Computed effects of heavy-chain edits in an antibody Fv against a flagellar FlbD family protein

The target is a flagellar FlbD family protein from Eubacteriales, and the sequence shown may be one domain of it.

Target sequence: MIHRGGINRLYDKKRSIAMIHLTRLNNEEFVINCKQIERIESIPESNIVLVSGKHYVVKESVEEIIDRVIEFHAEIQARVQKKNG

Starting antibody Fv, heavy and light variable domains: VH: QVQLVQSGAEVKKPGASVKVSCKASGYTFTDILISWVRQAPGQGIEWMGWIFPLFVTTNYAQKVQGRVTMTTDRSTSTAYMDLRSLRSDDTAVYYCARNPPGDFSGSYLRSALEVWGQGTTVTVSS VL: DVVMTQSPLSLPVTLGQPASISCRSSQSLLHSNGNTYLNWFQQRPGQSPRRLIYKVSNRASGVPDRFSGSGSGTDFTLKISRVEAEDVGFYYCMQSSHKPYTFGGGTKVEIK

Predicted complex (target, then binder):
Amino acid sequence: MIHRGGINRLYDKKRSIAMIHLTRLNNEEFVINCKQIERIESIPESNIVLVSGKHYVVKESVEEIIDRVIEFHAEIQARVQKKNG
Amino acid sequence: QVQLVQSGAEVKKPGASVKVSCKASGYTFTDILISWVRQAPGQGIEWMGWIFPLFVTTNYAQKVQGRVTMTTDRSTSTAYMDLRSLRSDDTAVYYCARNPPGDFSGSYLRSALEVWGQGTTVTVSS
Amino acid sequence: DVVMTQSPLSLPVTLGQPASISCRSSQSLLHSNGNTYLNWFQQRPGQSPRRLIYKVSNRASGVPDRFSGSGSGTDFTLKISRVEAEDVGFYYCMQSSHKPYTFGGGTKVEIK
């Protein structure tokens, strides 16, 4: 476990950060680190508040944002399991 | 293995508050949604809401809106449900339950509750 | 709120015989995304609920094939093809197509 079995520790540590794609109201796409999100408000668009104090208003609903975080984590887990050297 | 372990039984008077804990282990706590449900004696099961621990987003059932607060402590992998202004009809067994992990099927918030805690009996009586 | 009505409320069965539990919803459970989020849970005496069936007919991991789910729209059925002693307890349907998520009132299965 602390021993590798084919897992790159530095790669896994960096890749444990959940990154998702989102869309601003002007249709500009961007990527955000989900772990920097403090909370999400619905007003009625989703307002993402980061721990830094920054806000992003996005087209995705709160439900869609959460689904993307879960799906991204599932993709990372699937890649780790299939990567065997 | 995945486990949800809840705090012990509580006896409360009407008007008091109760805070039930749910300690998770065996998985990445932040990335999986936790729901709270309750089951009154001899009654069915009532959904109270969910919390997504990664960024502390909640959704509460209207019947308990305004009286419930769901929180997490990521450092201890623990979810909490705080119910205020208790009434006798809040007497129930309270369960935490988590959703299955993502599997690319979409709409994970609507997935069935996969793993359940052992339950916490809360009794509200004079 | 979507009302989930189960029948029967009590179901005494003979070991080895089939059992069938009905669940009816007050609204269609077909979600706009094409899925139907009708679930079944088993609660054995003194235990927490356990997931049996999700999305109408999919068995959860570790659930024996004697359990099956069917139905659509507002009418759903859980069947146990050959009841075993460990199948005693309460069975609940639950919908998560509409908020709030709601459960049926339960069906008590017991061996006679």

The structures and binding effects described here were all computed, not measured. Residues are numbered sequentially along each chain.

Trial 1 joined two heavy-chain edits, F55D in CDR-H2 and G102T in CDR-H3. Together they are predicted to diminish binding by a large margin, so the template stayed as it was. In the template, heavy Phe55 packed on the target's Ile37, Glu38, Ile40, Ile66 and Val69, while heavy Gly102 only grazed Ile70 and Ala74. Neither new side chain could be placed reliably by the model. A charged aspartate probably suits this mostly oily patch poorly, though the pair does not show how much each edit cost.

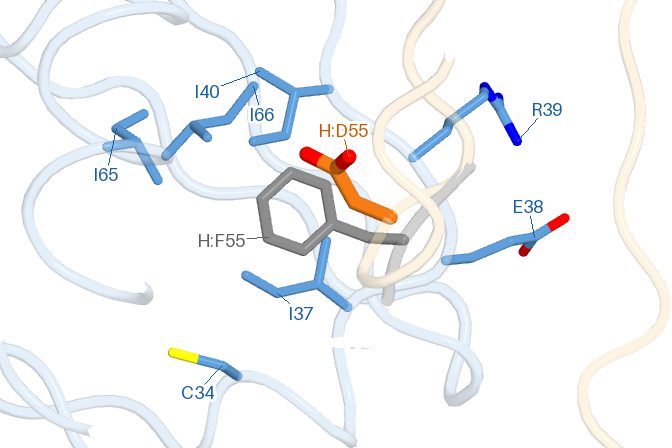
Close-up of heavy F55D, with the old side chain in gray, the new one in orange and target residues Cys34, Ile37, Glu38, Arg39, Ile40, Ile65 and Ile66 in blue, the variant laid onto the earlier design's pose. Here and below, any dashes link polar atoms that lie close in one sampled model; the description keeps to bonds found in a majority of the models.

Trial 2 made one edit, G102V in heavy CDR-H3. It is predicted to diminish binding, and the template was kept. The new valine packed on the target's Ile70 and Ala74, which the glycine had only grazed, and light Lys99 gained packing on Glu63. Heavy Phe104, however, lost its packing on Glu71. The added bulk may have disturbed the loop around it, outweighing the contact it brought.

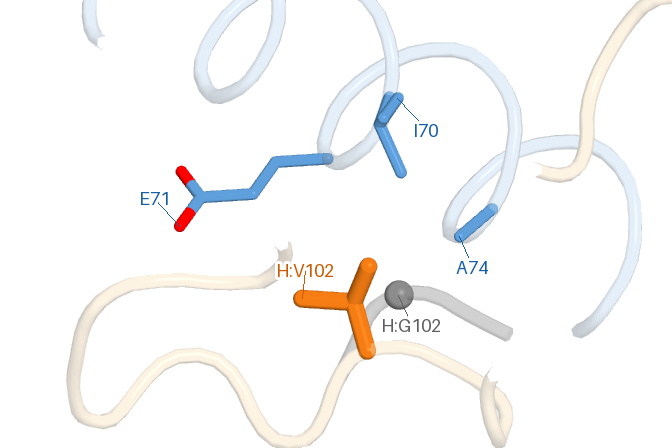
Close-up of heavy G102V, the old binder laid onto the new pose, with target residues Ile70, Glu71 and Ala74 drawn.

In trial 3 the edits were L54M and F55W, neighbors in heavy CDR-H2. Binding is predicted to stay about the same, and the template did not change. Heavy Met54 packed on the target's Val69, where Leu54 had made only slight contact with Cys34, Ile37 and Val69. Heavy Trp55 kept Ile37, Ile40, Ile66 and Val69, added Ile65 and lost Glu38. One large aromatic ring replaced another, which may be why so little changed.

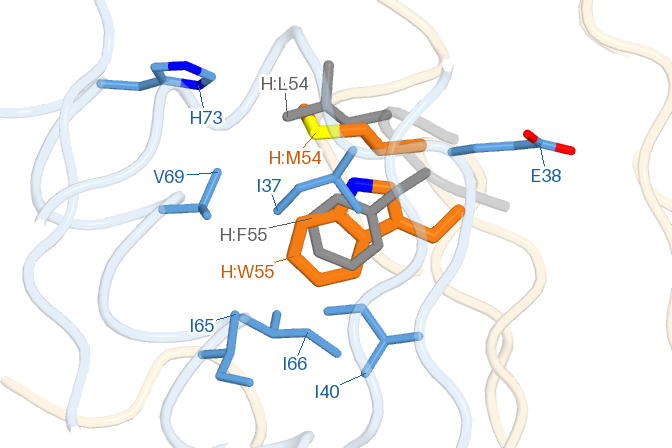
Close-up of heavy F55W and L54M, with target residues Ile37, Glu38, Ile40, Ile65, Ile66, Val69 and His73 drawn.

Trial 4 brought together T28V in heavy CDR-H1 and L109S in heavy CDR-H3. The pair is predicted to boost binding and became the new template. Heavy Leu109 had packed on the target's Glu63 and Ile66, with a backbone hydrogen bond to Asp67. Heavy Ser109 gave up Ile66 and that bond but formed a hydrogen bond to Glu63. Heavy Val28 did no more than brush Arg15. Elsewhere, heavy Val56 and Glu38 formed a backbone-to-backbone hydrogen bond, heavy Phe104 reached Ala78, and heavy Phe55 lost Val69. A small polar residue plausibly suits acidic Glu63 better than an oily one, but the two edits were not separated.

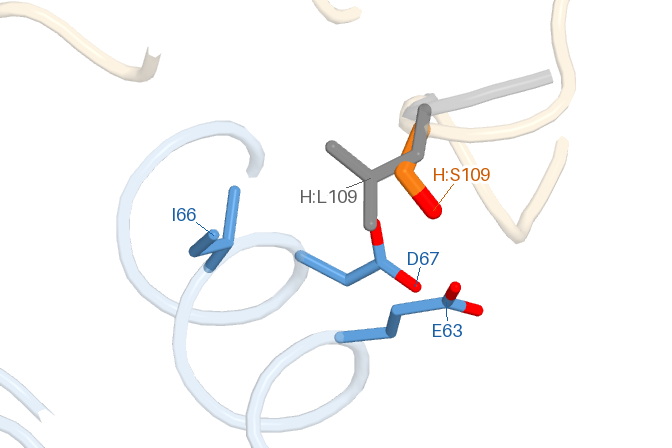
Close-up of heavy L109S, with target residues Glu63, Ile66 and Asp67 drawn.

Trial 5 returned to heavy CDR-H3 with G102A. This edit is predicted to diminish binding, so the trial 4 design remained the template. Heavy Ala102 packed on the target's Ile70, and heavy Phe55 regained Val69. Against that, heavy Phe52 lost Val69, the bond between heavy Val56 and Glu38 disappeared, and so did the backbone hydrogen bond from heavy Tyr108 to Asp67. Even one methyl group at this position may be enough to shift the loop.

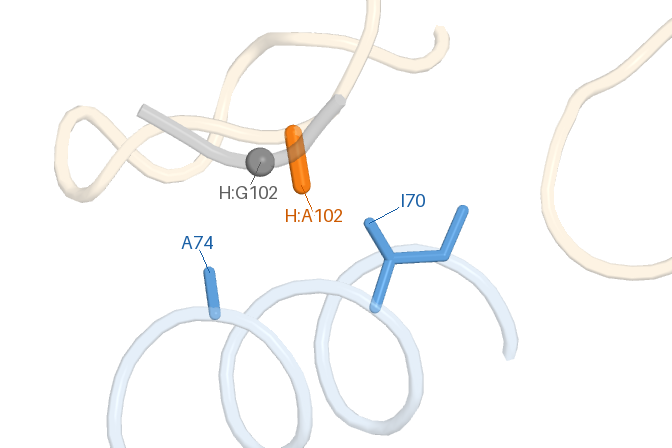
Close-up of heavy G102A, with target residues Ile70 and Ala74 drawn.

Two edits in heavy CDR-H2, F52L and L54W, made up trial 6. They are predicted to diminish binding greatly, and the template was retained. Heavy Phe52 had packed on the target's Ile66, Val69 and Ile70; heavy Leu52 kept only Ile66. Heavy Trp54 packed on Lys35 and His73, but heavy Phe104 lost Glu71 and the salt bridge from heavy Arg110 to Glu63 was gone. Leucine's smaller, non-aromatic side chain probably fills the oily groove less well, although Trp54 may share the blame.

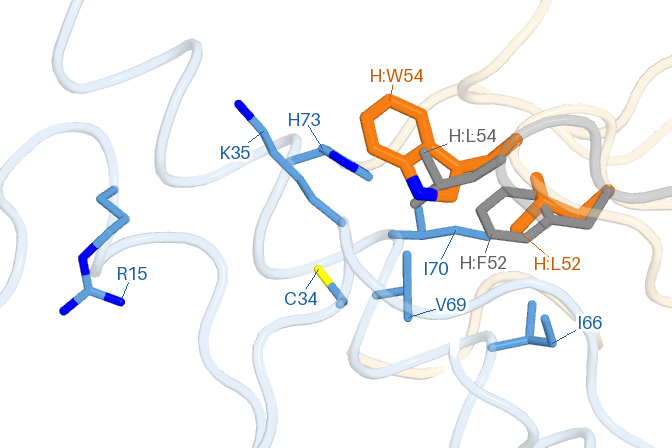
Close-up of heavy F52L and L54W, with target residues Arg15, Cys34, Lys35, Ile66, Val69, Ile70 and His73 drawn.

Trial 7 paired D31E in heavy CDR-H1 with L54G in heavy CDR-H2. Little change in binding is predicted, and the template stood. Heavy Asp31 had formed a salt bridge with the target's Arg15 and a hydrogen bond to His73; heavy Glu31 only packed on His73. Heavy Gly54 gave up slight contacts with Cys34, Val69 and His73. Heavy Leu33 gained Ile66, and heavy Ser109 gained hydrogen bonds to Asp67, which may have offset the losses.

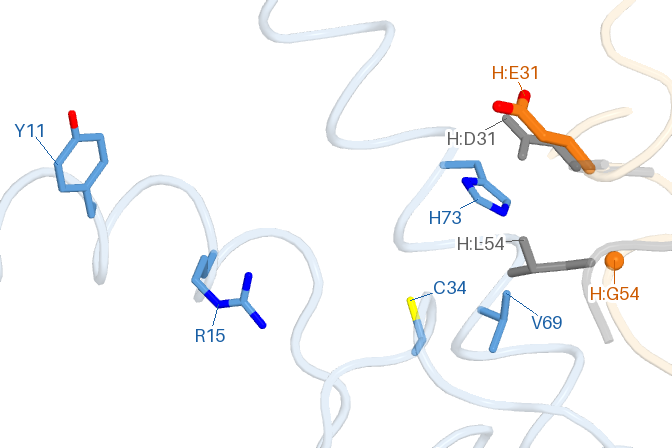
Close-up of heavy D31E and L54G, with target residues Tyr11, Arg15, Cys34, Val69 and His73 drawn.

For trial 8, Y108P and R110D were introduced together in heavy CDR-H3. A large drop in binding is predicted, and the template was not replaced. Heavy Tyr108 had packed on the target's Asp67, Ile70 and Glu71, with hydrogen bonds to both acids, and heavy Arg110 had formed a salt bridge with Glu63. The model gave neither replacement a dependable position. Reversing the charge at 110 would set aspartate against acidic Glu63, a likely source of trouble, but the pair alone cannot prove it.

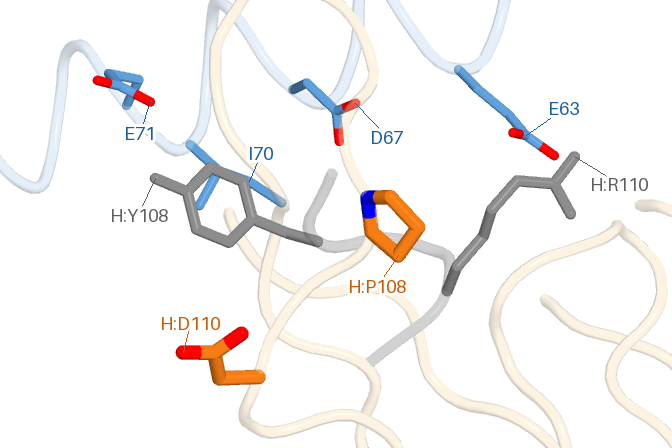
Close-up of heavy Y108P and R110D, the variant laid onto the earlier design's pose, with target residues Glu63, Asp67, Ile70 and Glu71 drawn.

Trial 9 combined V56W in heavy CDR-H2 with Y108R in heavy CDR-H3. The combination is predicted to diminish binding, leaving the template in place. Neither new side chain held a steady contact with the target. The Val56 bond to Glu38 was lost, as were all of Tyr108's contacts with Asp67, Ile70 and Glu71. Heavy Asp103 gained a backbone hydrogen bond to Glu71, but heavy Phe104 no longer packed there. Arginine's charge might seem suited to these acids, yet the lost packing probably mattered more.

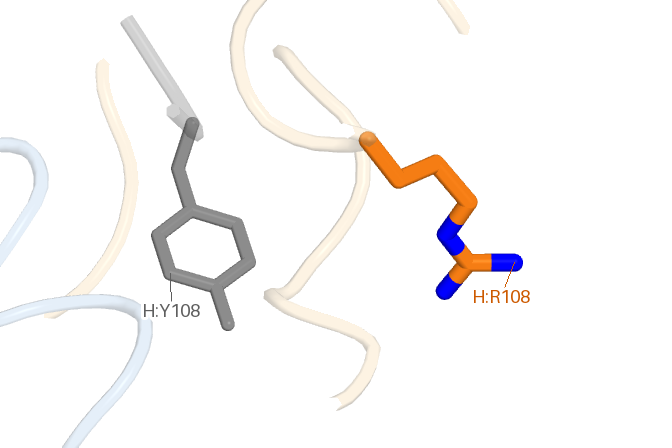
Close-up of heavy Y108R, the old binder laid onto the new pose, with no target residue close enough to be drawn.

Trial 10 tested G102A again, now with S109G, both in heavy CDR-H3. Binding is predicted to fall sharply, and the template was unchanged. Heavy Ser109 had packed on and hydrogen-bonded to the target's Glu63, but the model could not settle either new residue. G102A alone had cost less against this same template, so adding S109G made matters worse, perhaps because glycine has no polar side chain to offer Glu63.

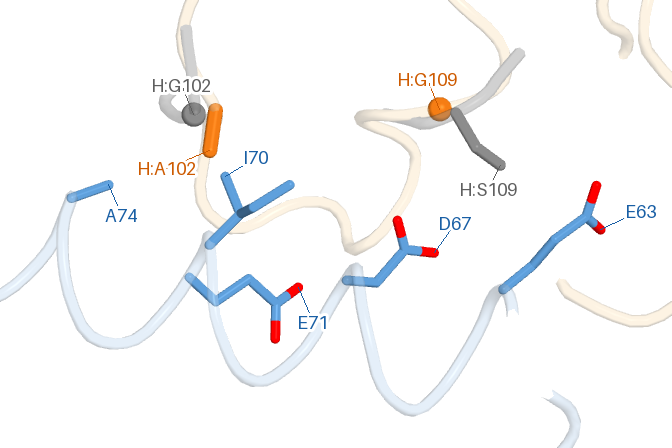
Close-up of heavy G102A and S109G, with target residues Glu63, Asp67, Ile70, Glu71 and Ala74 drawn.

The edits in trial 11 were F52L in heavy CDR-H2 and Y108K in heavy CDR-H3. They are predicted to diminish binding strongly, and the template held. In it, heavy Phe52 covered the target's Ile66, Val69 and Ile70, while heavy Tyr108 engaged Asp67, Ile70 and Glu71. Neither replacement was placed with confidence. Both edits removed an aromatic ring from a packed position, a plausible reason for the loss, though their shares are unknown.

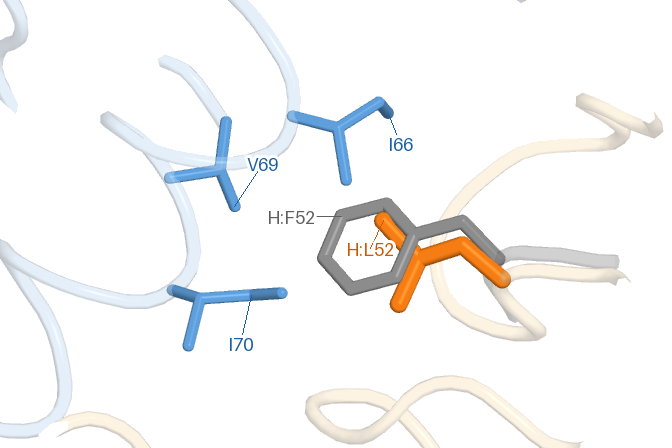
Close-up of heavy F52L, with target residues Ile66, Val69 and Ile70 drawn.

Trial 12 made the single edit Y108P in heavy CDR-H3. It is predicted to boost binding, and the design became the new template. Heavy Pro108 kept the packing on the target's Asp67, Ile70 and Glu71 but lost Tyr108's hydrogen bonds to the two acids. Heavy Phe55 gained Val69 and heavy Phe104 a backbone hydrogen bond to Glu71, while heavy Asp103 came close to Glu71 with like charge. These mixed contacts do not fully explain the gain. Because proline alone helped, the loss in trial 8 points to R110D, at least in that pairing.

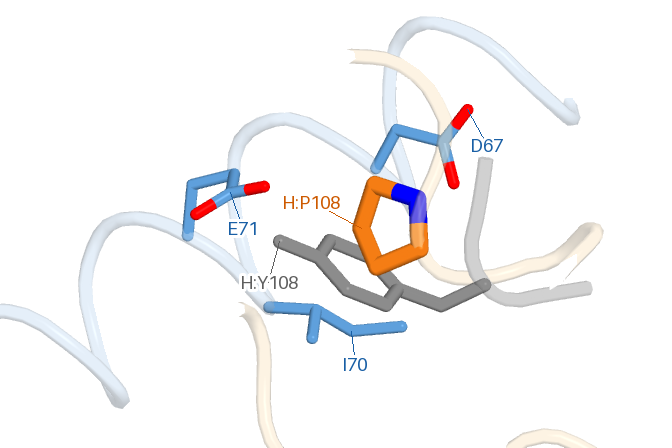
Close-up of heavy Y108P, with target residues Asp67, Ile70 and Glu71 drawn.

Trial 13 tested D31E in heavy CDR-H1 by itself. No real change in binding is predicted, and the template stayed. Heavy Asp31 had both packed on and hydrogen-bonded to the target's His73; heavy Glu31 kept only the packing. The two residues share the same charge and differ little in size, which may explain the near tie.

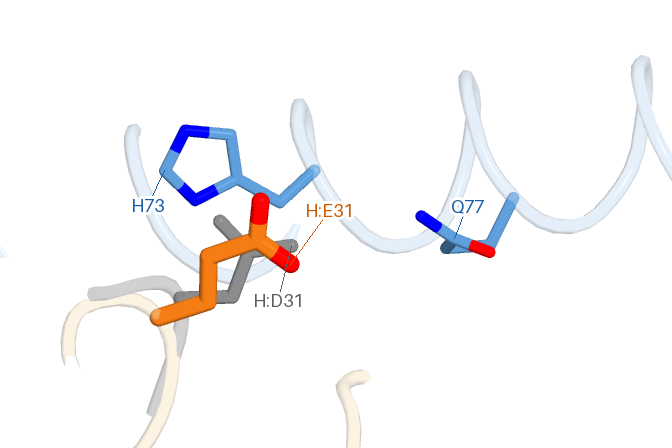
Close-up of heavy D31E, with target residues His73 and Gln77 drawn.

In trial 14, F52R and F55Y were made together in heavy CDR-H2. They are predicted to diminish binding by a wide margin, so the template was kept. Heavy Phe52 had packed on the target's Ile66, Val69 and Ile70, and heavy Phe55 on Ile37, Ile40, Ile66 and Val69. Neither new side chain could be positioned reliably. A charged arginine probably fits poorly among these oily residues.

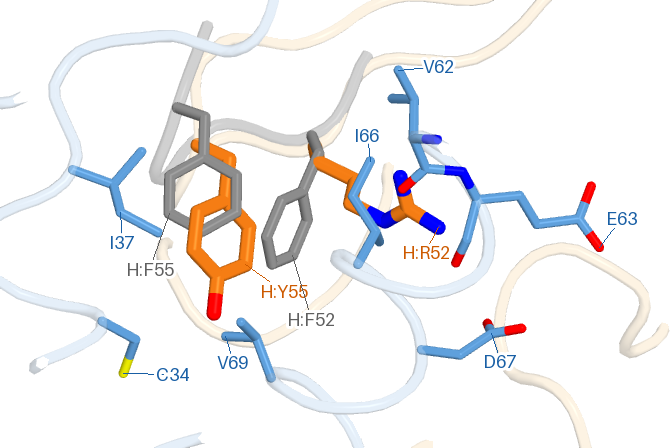
Close-up of heavy F55Y and F52R, the variant laid onto the earlier design's pose, with target residues Cys34, Ile37, Val62, Glu63, Ile66, Asp67 and Val69 drawn.

Trial 15 placed F55Y beside V56D, again in heavy CDR-H2. This pair is predicted to boost binding and was carried forward as the template. Heavy Tyr55 kept all of Phe55's packing, on the target's Ile37, Ile40, Ile66 and Val69, and its side chain added a hydrogen bond to the backbone of Cys34. Position 56 had no steady target contact before or after. Tyrosine's added polar group is a plausible source of the gain, but V56D was not tested alone. The result also makes F52R the likelier culprit in trial 14.

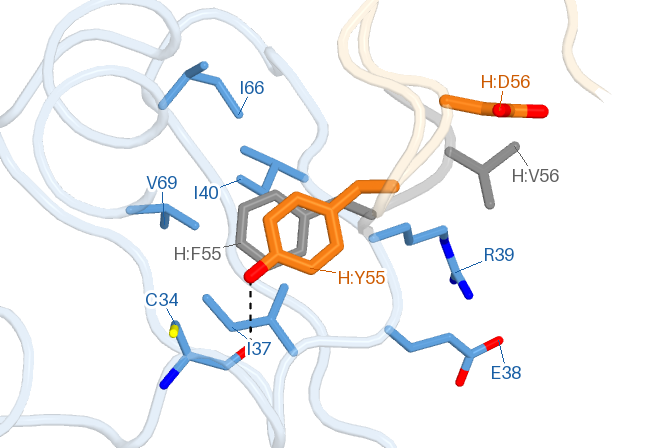
Close-up of heavy F55Y and V56D, with target residues Cys34, Ile37, Glu38, Arg39, Ile40, Ile66 and Val69 drawn.

Trial 16 repeated D31E in heavy CDR-H1 on the newer template. Binding is again predicted to be about level, and the edit was not adopted. The hydrogen bond from heavy Asp31 to the target's His73 was lost and the packing stayed, while heavy Ser107 gained a hydrogen bond to Glu63. As before, keeping the charge and much of the shape may account for the small effect.

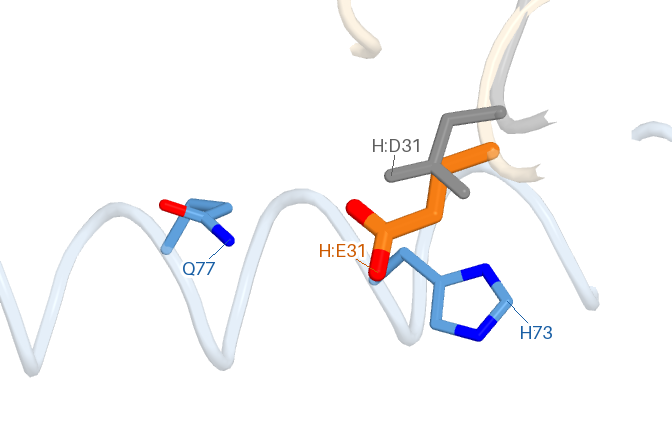
Close-up of heavy D31E, with target residues His73 and Gln77 drawn.

The best design overall was therefore the one from trial 15, carrying T28V, F55Y, V56D, Y108P and L109S in the heavy chain. It is predicted to bind far better than the starting antibody, although its modelled interface is only moderately certain.

Final antibody Fv, heavy and light variable domains: VH: QVQLVQSGAEVKKPGASVKVSCKASGYVFTDILISWVRQAPGQGIEWMGWIFPLYDTTNYAQKVQGRVTMTTDRSTSTAYMDLRSLRSDDTAVYYCARNPPGDFSGSPSRSALEVWGQGTTVTVSS VL: DVVMTQSPLSLPVTLGQPASISCRSSQSLLHSNGNTYLNWFQQRPGQSPRRLIYKVSNRASGVPDRFSGSGSGTDFTLKISRVEAEDVGFYYCMQSSHKPYTFGGGTKVEIK

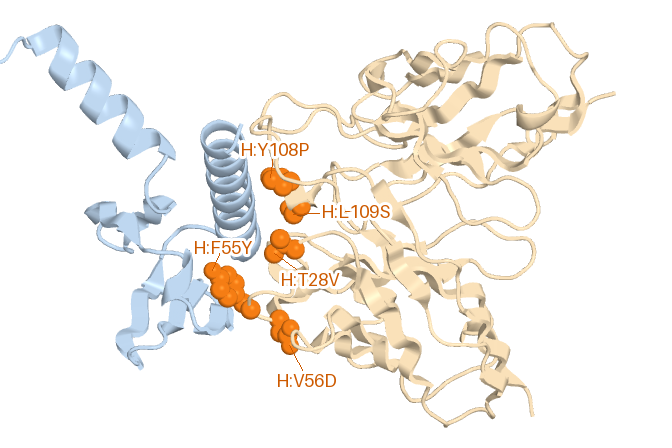
The whole final complex, with the target in pale blue, the binder in pale orange and the side chains that differ from the start shown as orange spheres.

Taken together, the predictions favor a binder that lays aromatic side chains from heavy CDR-H2 over the target's oily surface of Ile37, Ile40, Ile66, Val69 and Ile70. Position 52 favors phenylalanine; leucine and arginine appeared only in pairs with large predicted losses. Position 55 favors a large aromatic ring, with tyrosine most promising and aspartate best avoided. Heavy Trp50 and Thr57 also pack on Ile66, but Trp50 and Thr57 were never varied. In CDR-H3, the predictions favor glycine at 102, since alanine and valine each cost binding alone. Position 108 favors compact proline, which keeps the packing that arginine lost. Position 109 favors small, polar serine over glycine, and probably over leucine. Near acidic Glu63, positive charge is favored: heavy Arg110 and light Lys99 both form salt bridges with it in the final model, and aspartate at 110 is best avoided. Position 31 tolerates either acid beside His73. The separate contributions of T28V and V56D remain unknown.